Interviewer: The target is RNA 2',3'-cyclic phosphodiesterase from a Candidatus Woesearchaeota archaeon.

Target sequence: MRLFIAIDFDELKDYFIEVQKLLPFNARLSLTKTFHLTLKFLGEVQPNDVEKIIDILKNIKLSHFTVFLDSIGIFPTENYIRVVWIGLKPEDKIVELQKQIDESLKQFFKKERDFKAHITIARVKYPEDKKSFVEQIKRIKVESKKIVVKNFRMVKSTLSIEGHVYEDLAVFNS

Starting minibinder: IDYEELGAKYDGIYDNLDEYLDKYEDDEELQKYLQIVEGDMAMGNFNAEYYDAAKKAKEIIEAQ

Structure prediction before any mutation:
């Protein structure tokens, strides 16, 4: 099973779609259709390990916390553009949760080294003019939409002819 | 790091990642490297691991 651990942000899906419409037309874009913050990518997980991972993650205590959408960003750099994303503030509780997940799963997976809380909205193929693309991205104003983080999820990803299909295998709260 | 040179060599893997993950679903070795690329991109980790995995995936695909 191809798995990742994430916070769901689809309650703001209509707003993320509005932001996607503002993205520059001078590049080939693959727009994301569901919106989440990936805390850890697990990759291929054996069925026998899935329940062990769920049982470990159930021990993480999550207090509810509030975040706001922050500015738009680019990975990896303005000179090499692969991902367009929306940031979150404050990051501290998200980073604390990510570190707890890393520590709890260290027997199965390597820890993240430079974690950045972000919500991907597009993948970028072949921007025609990098400077123009970056200038247009910087002009996009992201509204500080509020979200209360109440849980995180282990998600199964399956590829079909229709694209990515996601299934929540577990929801972790409190 | 020379992102333009690395891009010219390996952007084909990145640009077609979902297609390759689907097309080669039964190739366990290739899936290993494609899923490293997928995970590192999802996490924003455009580092040596990302490019080494893309290189290996490209070699396996071209040997098909």
């Amino acid at each position: 099973m191809r798995l990742f651990i994430a916070i769901d942000f689809d309650e703001l899906k209509d707003y993320f779609i509005e932001v996607q419409k503002l993205l520059p037309f001078n590049a080939r874009l693959s727009l994301t259709k569901t919106f989440h913050l990936t805390l850890k990518f697990l990759g291929e997980v054996q069925p026998n390990d899935v329940e062990k991972i769920i049982d470990i993650l159930k021990n993480i205590k999550l207090s509810h916390f509030t975040v706001f959408l922050d500015s738009i960003g680019i990975f990896p750099t303005e000179n090499y553009i692969r991902v367009v994303w929306i940031g979150l503030k404050p990051e501290d509780k998200i980073v604390e949760l990510q570190k707890q997940i890393d520590e709890s799963l260290k027997q199965f997976f390597k820890k993240e080294r430079d974690f950045k809380a972000h919500i991907t909205i597009a993948r970028v193929k072949y921007p025609e003019d990098k400077k123009s693309f970056v200038e247009q991205i910087k002009r996009i104003k992201v509204e500080s939409k509020k979200i209360v983080v109440k849980n995180f999820r282990m998600v199964k990803s399956t590829l079909s002819i229709e694209g990515h299909v996601y299934e929540d295998l577990a929801v972790f709260n409190s | 790091i020379d992102y333009e040179e690395l891009g010219a060599k390996y952007d084909g893997i990145y640009d077609n990642l979902d297609e390759y993950l689907d097309k080669y679903e039964d190739d366990e070795e290739l899936q290993k490297y494609l899923q490293i690329v997928e995970g590192d991109m999802a996490m924003g980790n455009f580092n040596a691991e990302y490019y080494d995995a893309a290189k290996k995936a490209k070699e396996i695909i071209e040997a098909q």

Designer: All structures and outcomes here are computed predictions, not experimental measurements.

Interviewer: What happens with Tyr14Ile and Met43Phe in the binder?

Designer: Tyr14, in helix 1, lies against target Arg82 and hydrogen-bonds to its backbone. Met43, in helix 2, nestles among target Thr38, Leu39, Lys40, Glu112 and Phe115. The variant scores below the starting design, which remains the parent. Phenylalanine keeps those neighbours, while isoleucine touches Arg82 without the hydrogen bond. That loss may matter, though either substitution could be responsible.

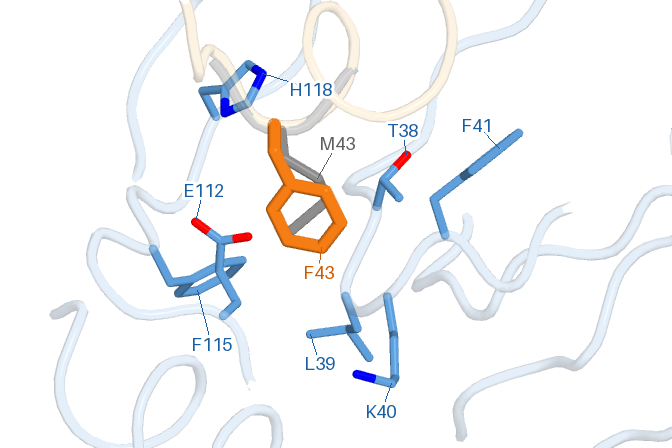
Met43Phe near target Thr38, Lys40 and Phe115, with the old side chain gray, the new one orange and target residues blue. The close-ups each come from a single predicted structure, whose polar contacts are dashed; the text goes by what most predictions agree on, which may be fewer bonds.

Interviewer: And Glu38Gln with Met43Thr?

Designer: Met43 fills that pocket, and Glu38, also in helix 2, meets target Phe41 and forms a salt bridge with Arg2. The modelled interface deteriorates sharply. Neutral glutamine keeps only Phe41, and short threonine hardly reaches the pocket. Both losses plausibly contribute.

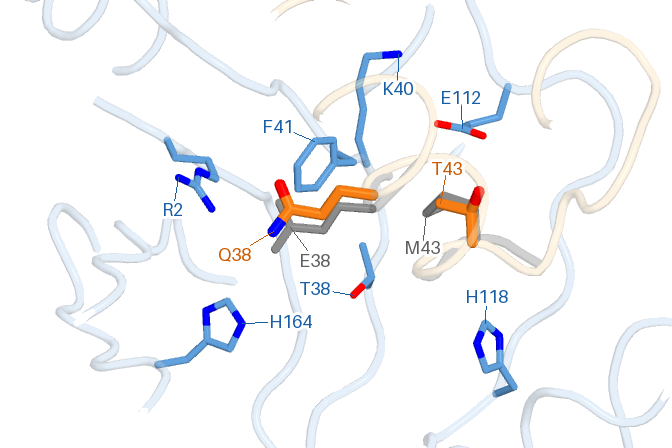
Met43Thr and Glu38Gln with target Arg2, Thr38, Phe41 and Glu112.

Interviewer: What about Asp11Leu with Tyr51Arg?

Designer: Asp11, in helix 1, hydrogen-bonds to target Tyr80 and pairs with Arg82; Tyr51, in helix 3, grazes Tyr80. This scores far below the parent. Leucine loses both polar links, arginine finds no stable partner, and binder Phe46 loses target Val83. The missing carboxylate is one possible cause.

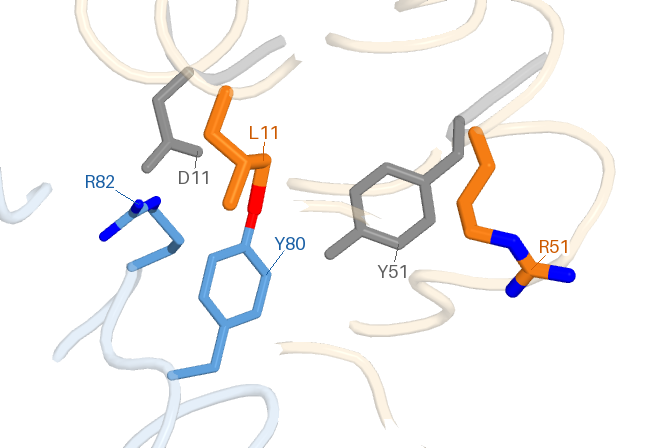
Asp11Leu and Tyr51Arg beside target Tyr80 and Arg82.

Interviewer: How do Asp15Leu and Asn47Asp fare?

Designer: Asp15, in helix 1, pairs with target Arg82 and touches Lys125; the binder's loop residue Asn47 has no lasting contact. The modelled interface improves, making this the parent. Leucine keeps only Lys125, while binder Asp47 and Asp40 both gain salt bridges to target Arg113. These may outweigh the lost pair, but neither substitution is isolated.

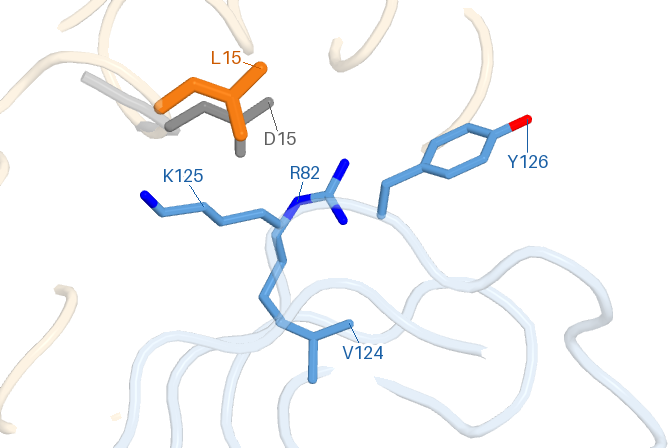
Asp15Leu near target Arg82 and Lys125.

Interviewer: What does Glu49Asp do?

Designer: Glu49, in helix 3, forms salt bridges with target Lys110 and Arg113. The variant scores below the parent. Aspartate keeps Arg113 but seems too short for Lys110, and binder Asn45 loses a hydrogen bond to the Arg113 backbone.

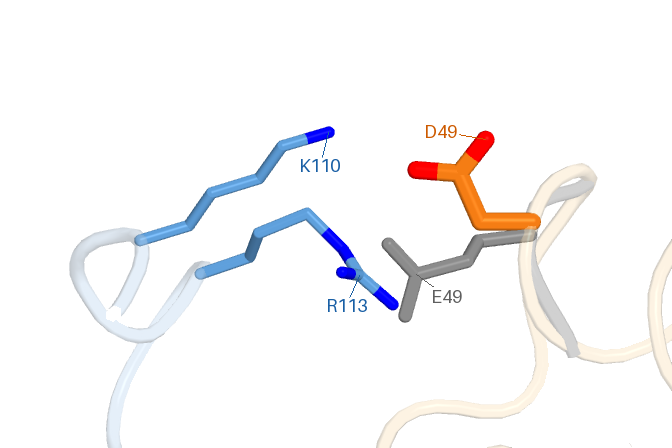
Glu49Asp with target Lys110 and Arg113.

Interviewer: And Tyr3Thr?

Designer: Tyr3, in helix 1, rests against the target's loop residues Pro76, Thr77 and Tyr80. The modelled interface deteriorates greatly. Threonine only skims the first two, suggesting that this loop needs a larger side chain to cover it.

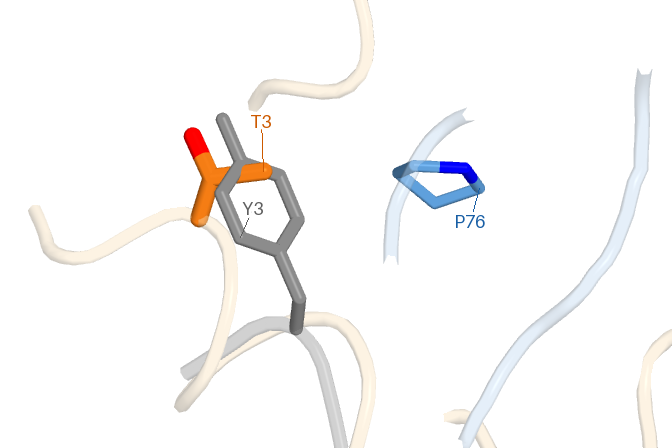
Tyr3Thr near target Pro76, with the old binder overlaid on the new pose.

Interviewer: What comes of Met41Ile?

Designer: Met41, in helix 2, leans on target Arg123. This scores above the parent and is carried forward. Isoleucine touches the same residue, so the contacts don't explain the gain; perhaps its stiffer, branched shape fits better.

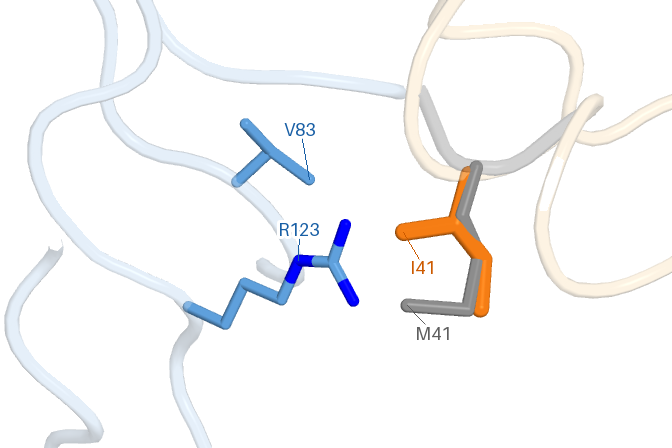
Met41Ile beside target Val83 and Arg123.

Interviewer: How about Tyr3Phe with Asp40Trp?

Designer: Tyr3 covers the target's Pro76 loop, and Asp40, in helix 2, pairs with target Arg113. The result falls far below the parent. Phenylalanine preserves the loop contacts, whereas tryptophan loses the salt bridge and merely brushes target Glu112. That points toward position 40, without excluding a role for the tyrosine hydroxyl.

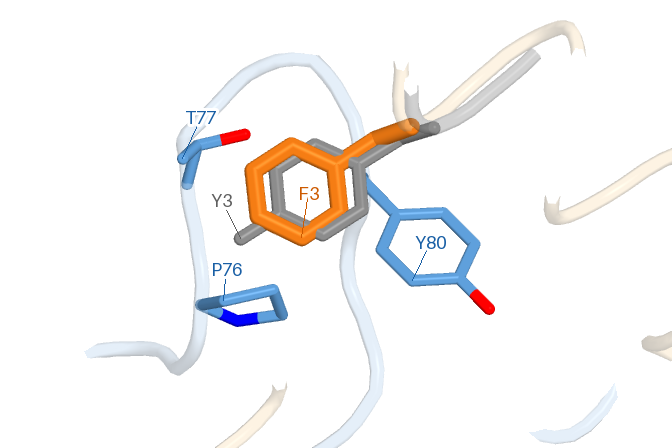
Tyr3Phe against target Pro76, Thr77 and Tyr80.

Interviewer: And Asn45Tyr?

Designer: Asn45, in the binder's loop, touches target Arg113. The variant scores about level with the parent, which stays. Tyrosine adds hydrogen bonds to target Glu112 and the Arg113 backbone, and reaches Asp114. Why these bring no gain is unclear.

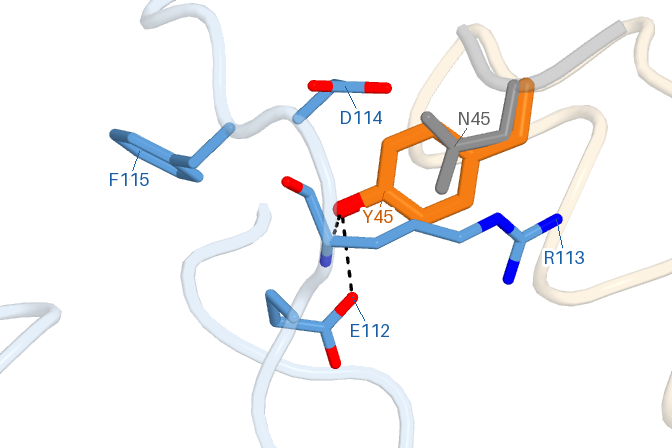
Asn45Tyr with target Glu112, Arg113 and Asp114.

Interviewer: What happens with Asp47Leu?

Designer: Asp47 pairs with target Arg113 from that same loop. The modelled interface deteriorates. Leucine finds no steady partner, and binder Asp40, Asn45 and Glu49 also lose contacts with Arg113. The aspartate probably holds that arginine in place for its neighbours.

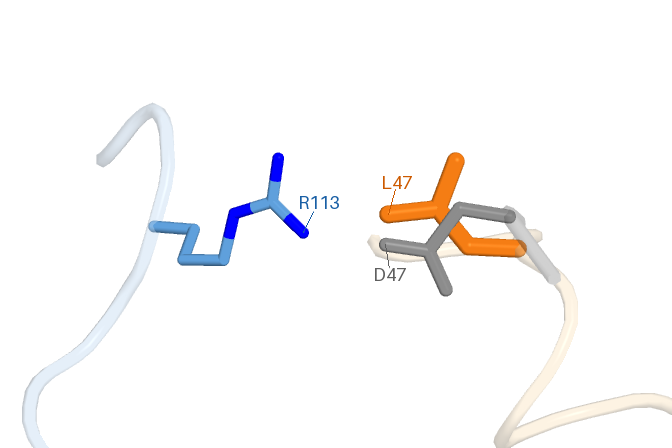
Asp47Leu near target Arg113.

Interviewer: What about Tyr3Met with Glu38Trp?

Designer: Tyr3 spans target Pro76, Thr77 and Tyr80, while Glu38 engages target Arg2 and Phe41. This variant scores far below the parent. Methionine retains only Pro76. Tryptophan spreads to target Ser157 and His164 but cannot form the Arg2 salt bridge. Reduced loop coverage, lost charge pairing or both may account for it.

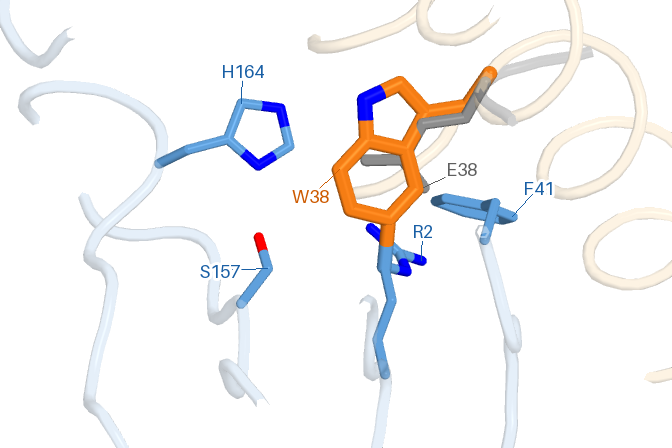
Glu38Trp among target Arg2, Phe41, Ser157 and His164.

Interviewer: And Tyr14Gln with Ile41Leu?

Designer: Tyr14 now hydrogen-bonds to the backbones of target Arg82 and Val124, and Ile41 rests on target Arg123. Here the modelled interface deteriorates severely. Both replacements make only glancing contact. Glutamine probably lacks the reach and leucine may lack the shape, but their effects can't be separated.

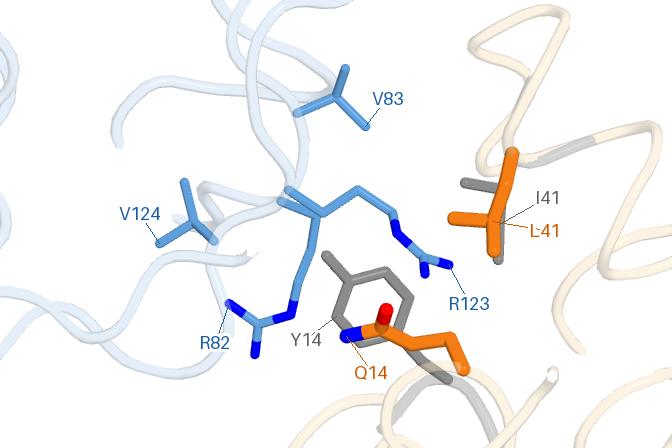
Tyr14Gln and Ile41Leu with target Arg82, Arg123 and Val124.

Interviewer: How does Tyr51Phe fare?

Designer: In this parent, Tyr51 hydrogen-bonds to target Tyr80. The modelled interface improves, and the substitution is kept. Phenylalanine lies against Tyr80, as binder Asp11 now does too. Nonpolar contact seems to suit position 51 better than the hydrogen bond.

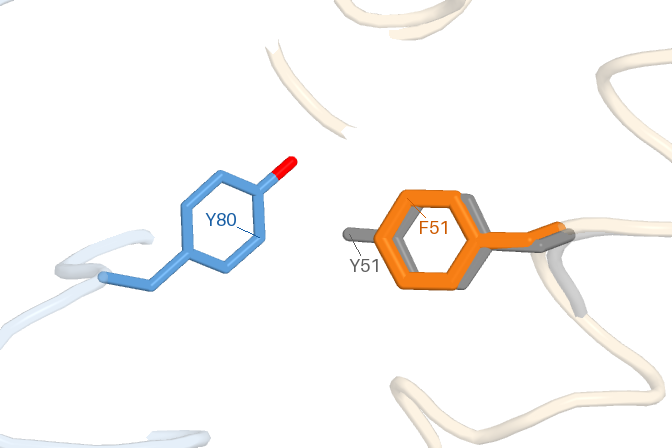
Tyr51Phe beside target Tyr80.

Interviewer: What does Gly7Leu do?

Designer: Gly7, in helix 1, scarcely meets target Tyr80. The variant scores far below the parent. Leucine contacts that ring, but binder Asp11 loses its hydrogen bond and packing there, and binder Tyr14 loses packing against target Val124. The added bulk likely crowds the site.

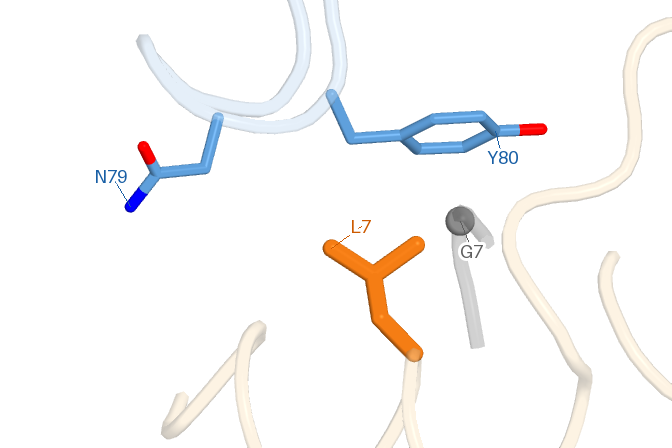
Gly7Leu near target Asn79 and Tyr80, with the old binder overlaid on the new pose.

Interviewer: And Gly7Met with Asp18Tyr?

Designer: Gly7 sits by target Tyr80; Asp18, further along helix 1, touches target Leu159 and hydrogen-bonds to His164. The modelled interface deteriorates. Tyrosine hydrogen-bonds to target Arg123 instead. Methionine contacts Tyr80, where binder Asp11 loses packing but keeps its hydrogen bond. Flexible methionine may crowd less than leucine, though the second substitution clouds the comparison.

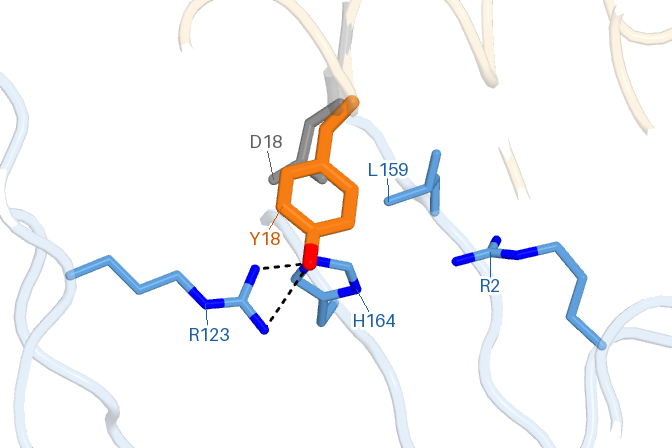
Asp18Tyr among target Arg123, Leu159 and His164.

Interviewer: What does Glu49Asp do in this parent?

Designer: Glu49 still pairs with target Lys110 and Arg113. The modelled interface is essentially unchanged, and the parent stays. Aspartate again loses Lys110, so that loss alone doesn't explain the earlier result; its cost apparently depends on the surrounding design.

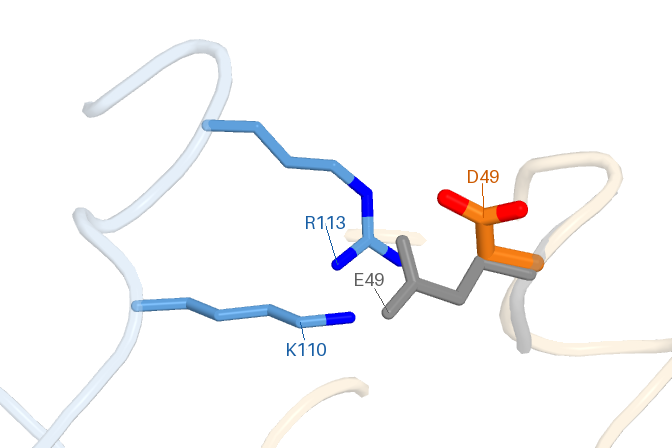
Glu49Asp beside target Lys110 and Arg113.

Interviewer: Which design is best overall?

Designer: The one carrying Asp15Leu, Met41Ile, Asn47Asp and Tyr51Phe. It scores far above the start, and its interface is predicted with confidence.

Its sequence: IDYEELGAKYDGIYLNLDEYLDKYEDDEELQKYLQIVEGDIAMGNFDAEYFDAAKKAKEIIEAQ

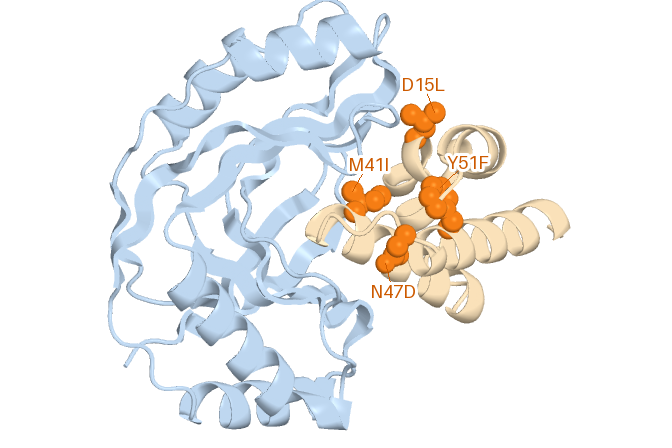
The final complex, with the target pale blue, the binder pale orange and side chains differing from the start as orange spheres.

Interviewer: What does this target want from a binder?

Designer: The predictions favor aromatic coverage of the target's loop from Pro76 to Tyr80, supplied by binder Tyr3 and Phe51, with Gly7 leaving room. They also favor acidic side chains facing target arginines, most clearly binder Asp47 at Arg113, alongside binder Asp40 and Glu49. Against target Arg123, they prefer isoleucine to methionine at binder position 41.

Paired substitutions suggest, less firmly, keeping the binder's Asp11 and Glu38 for salt bridges, Tyr14 for hydrogen bonds to the target backbone, and Met43 for its pocket. Binder Phe46 covers target Phe75, Pro76 and Val83, but is never varied.

The predictions disfavor shrinking position 3, adding bulk at 7, and removing the charges around target Arg113. Extra contacts alone do not ensure stronger predicted binding.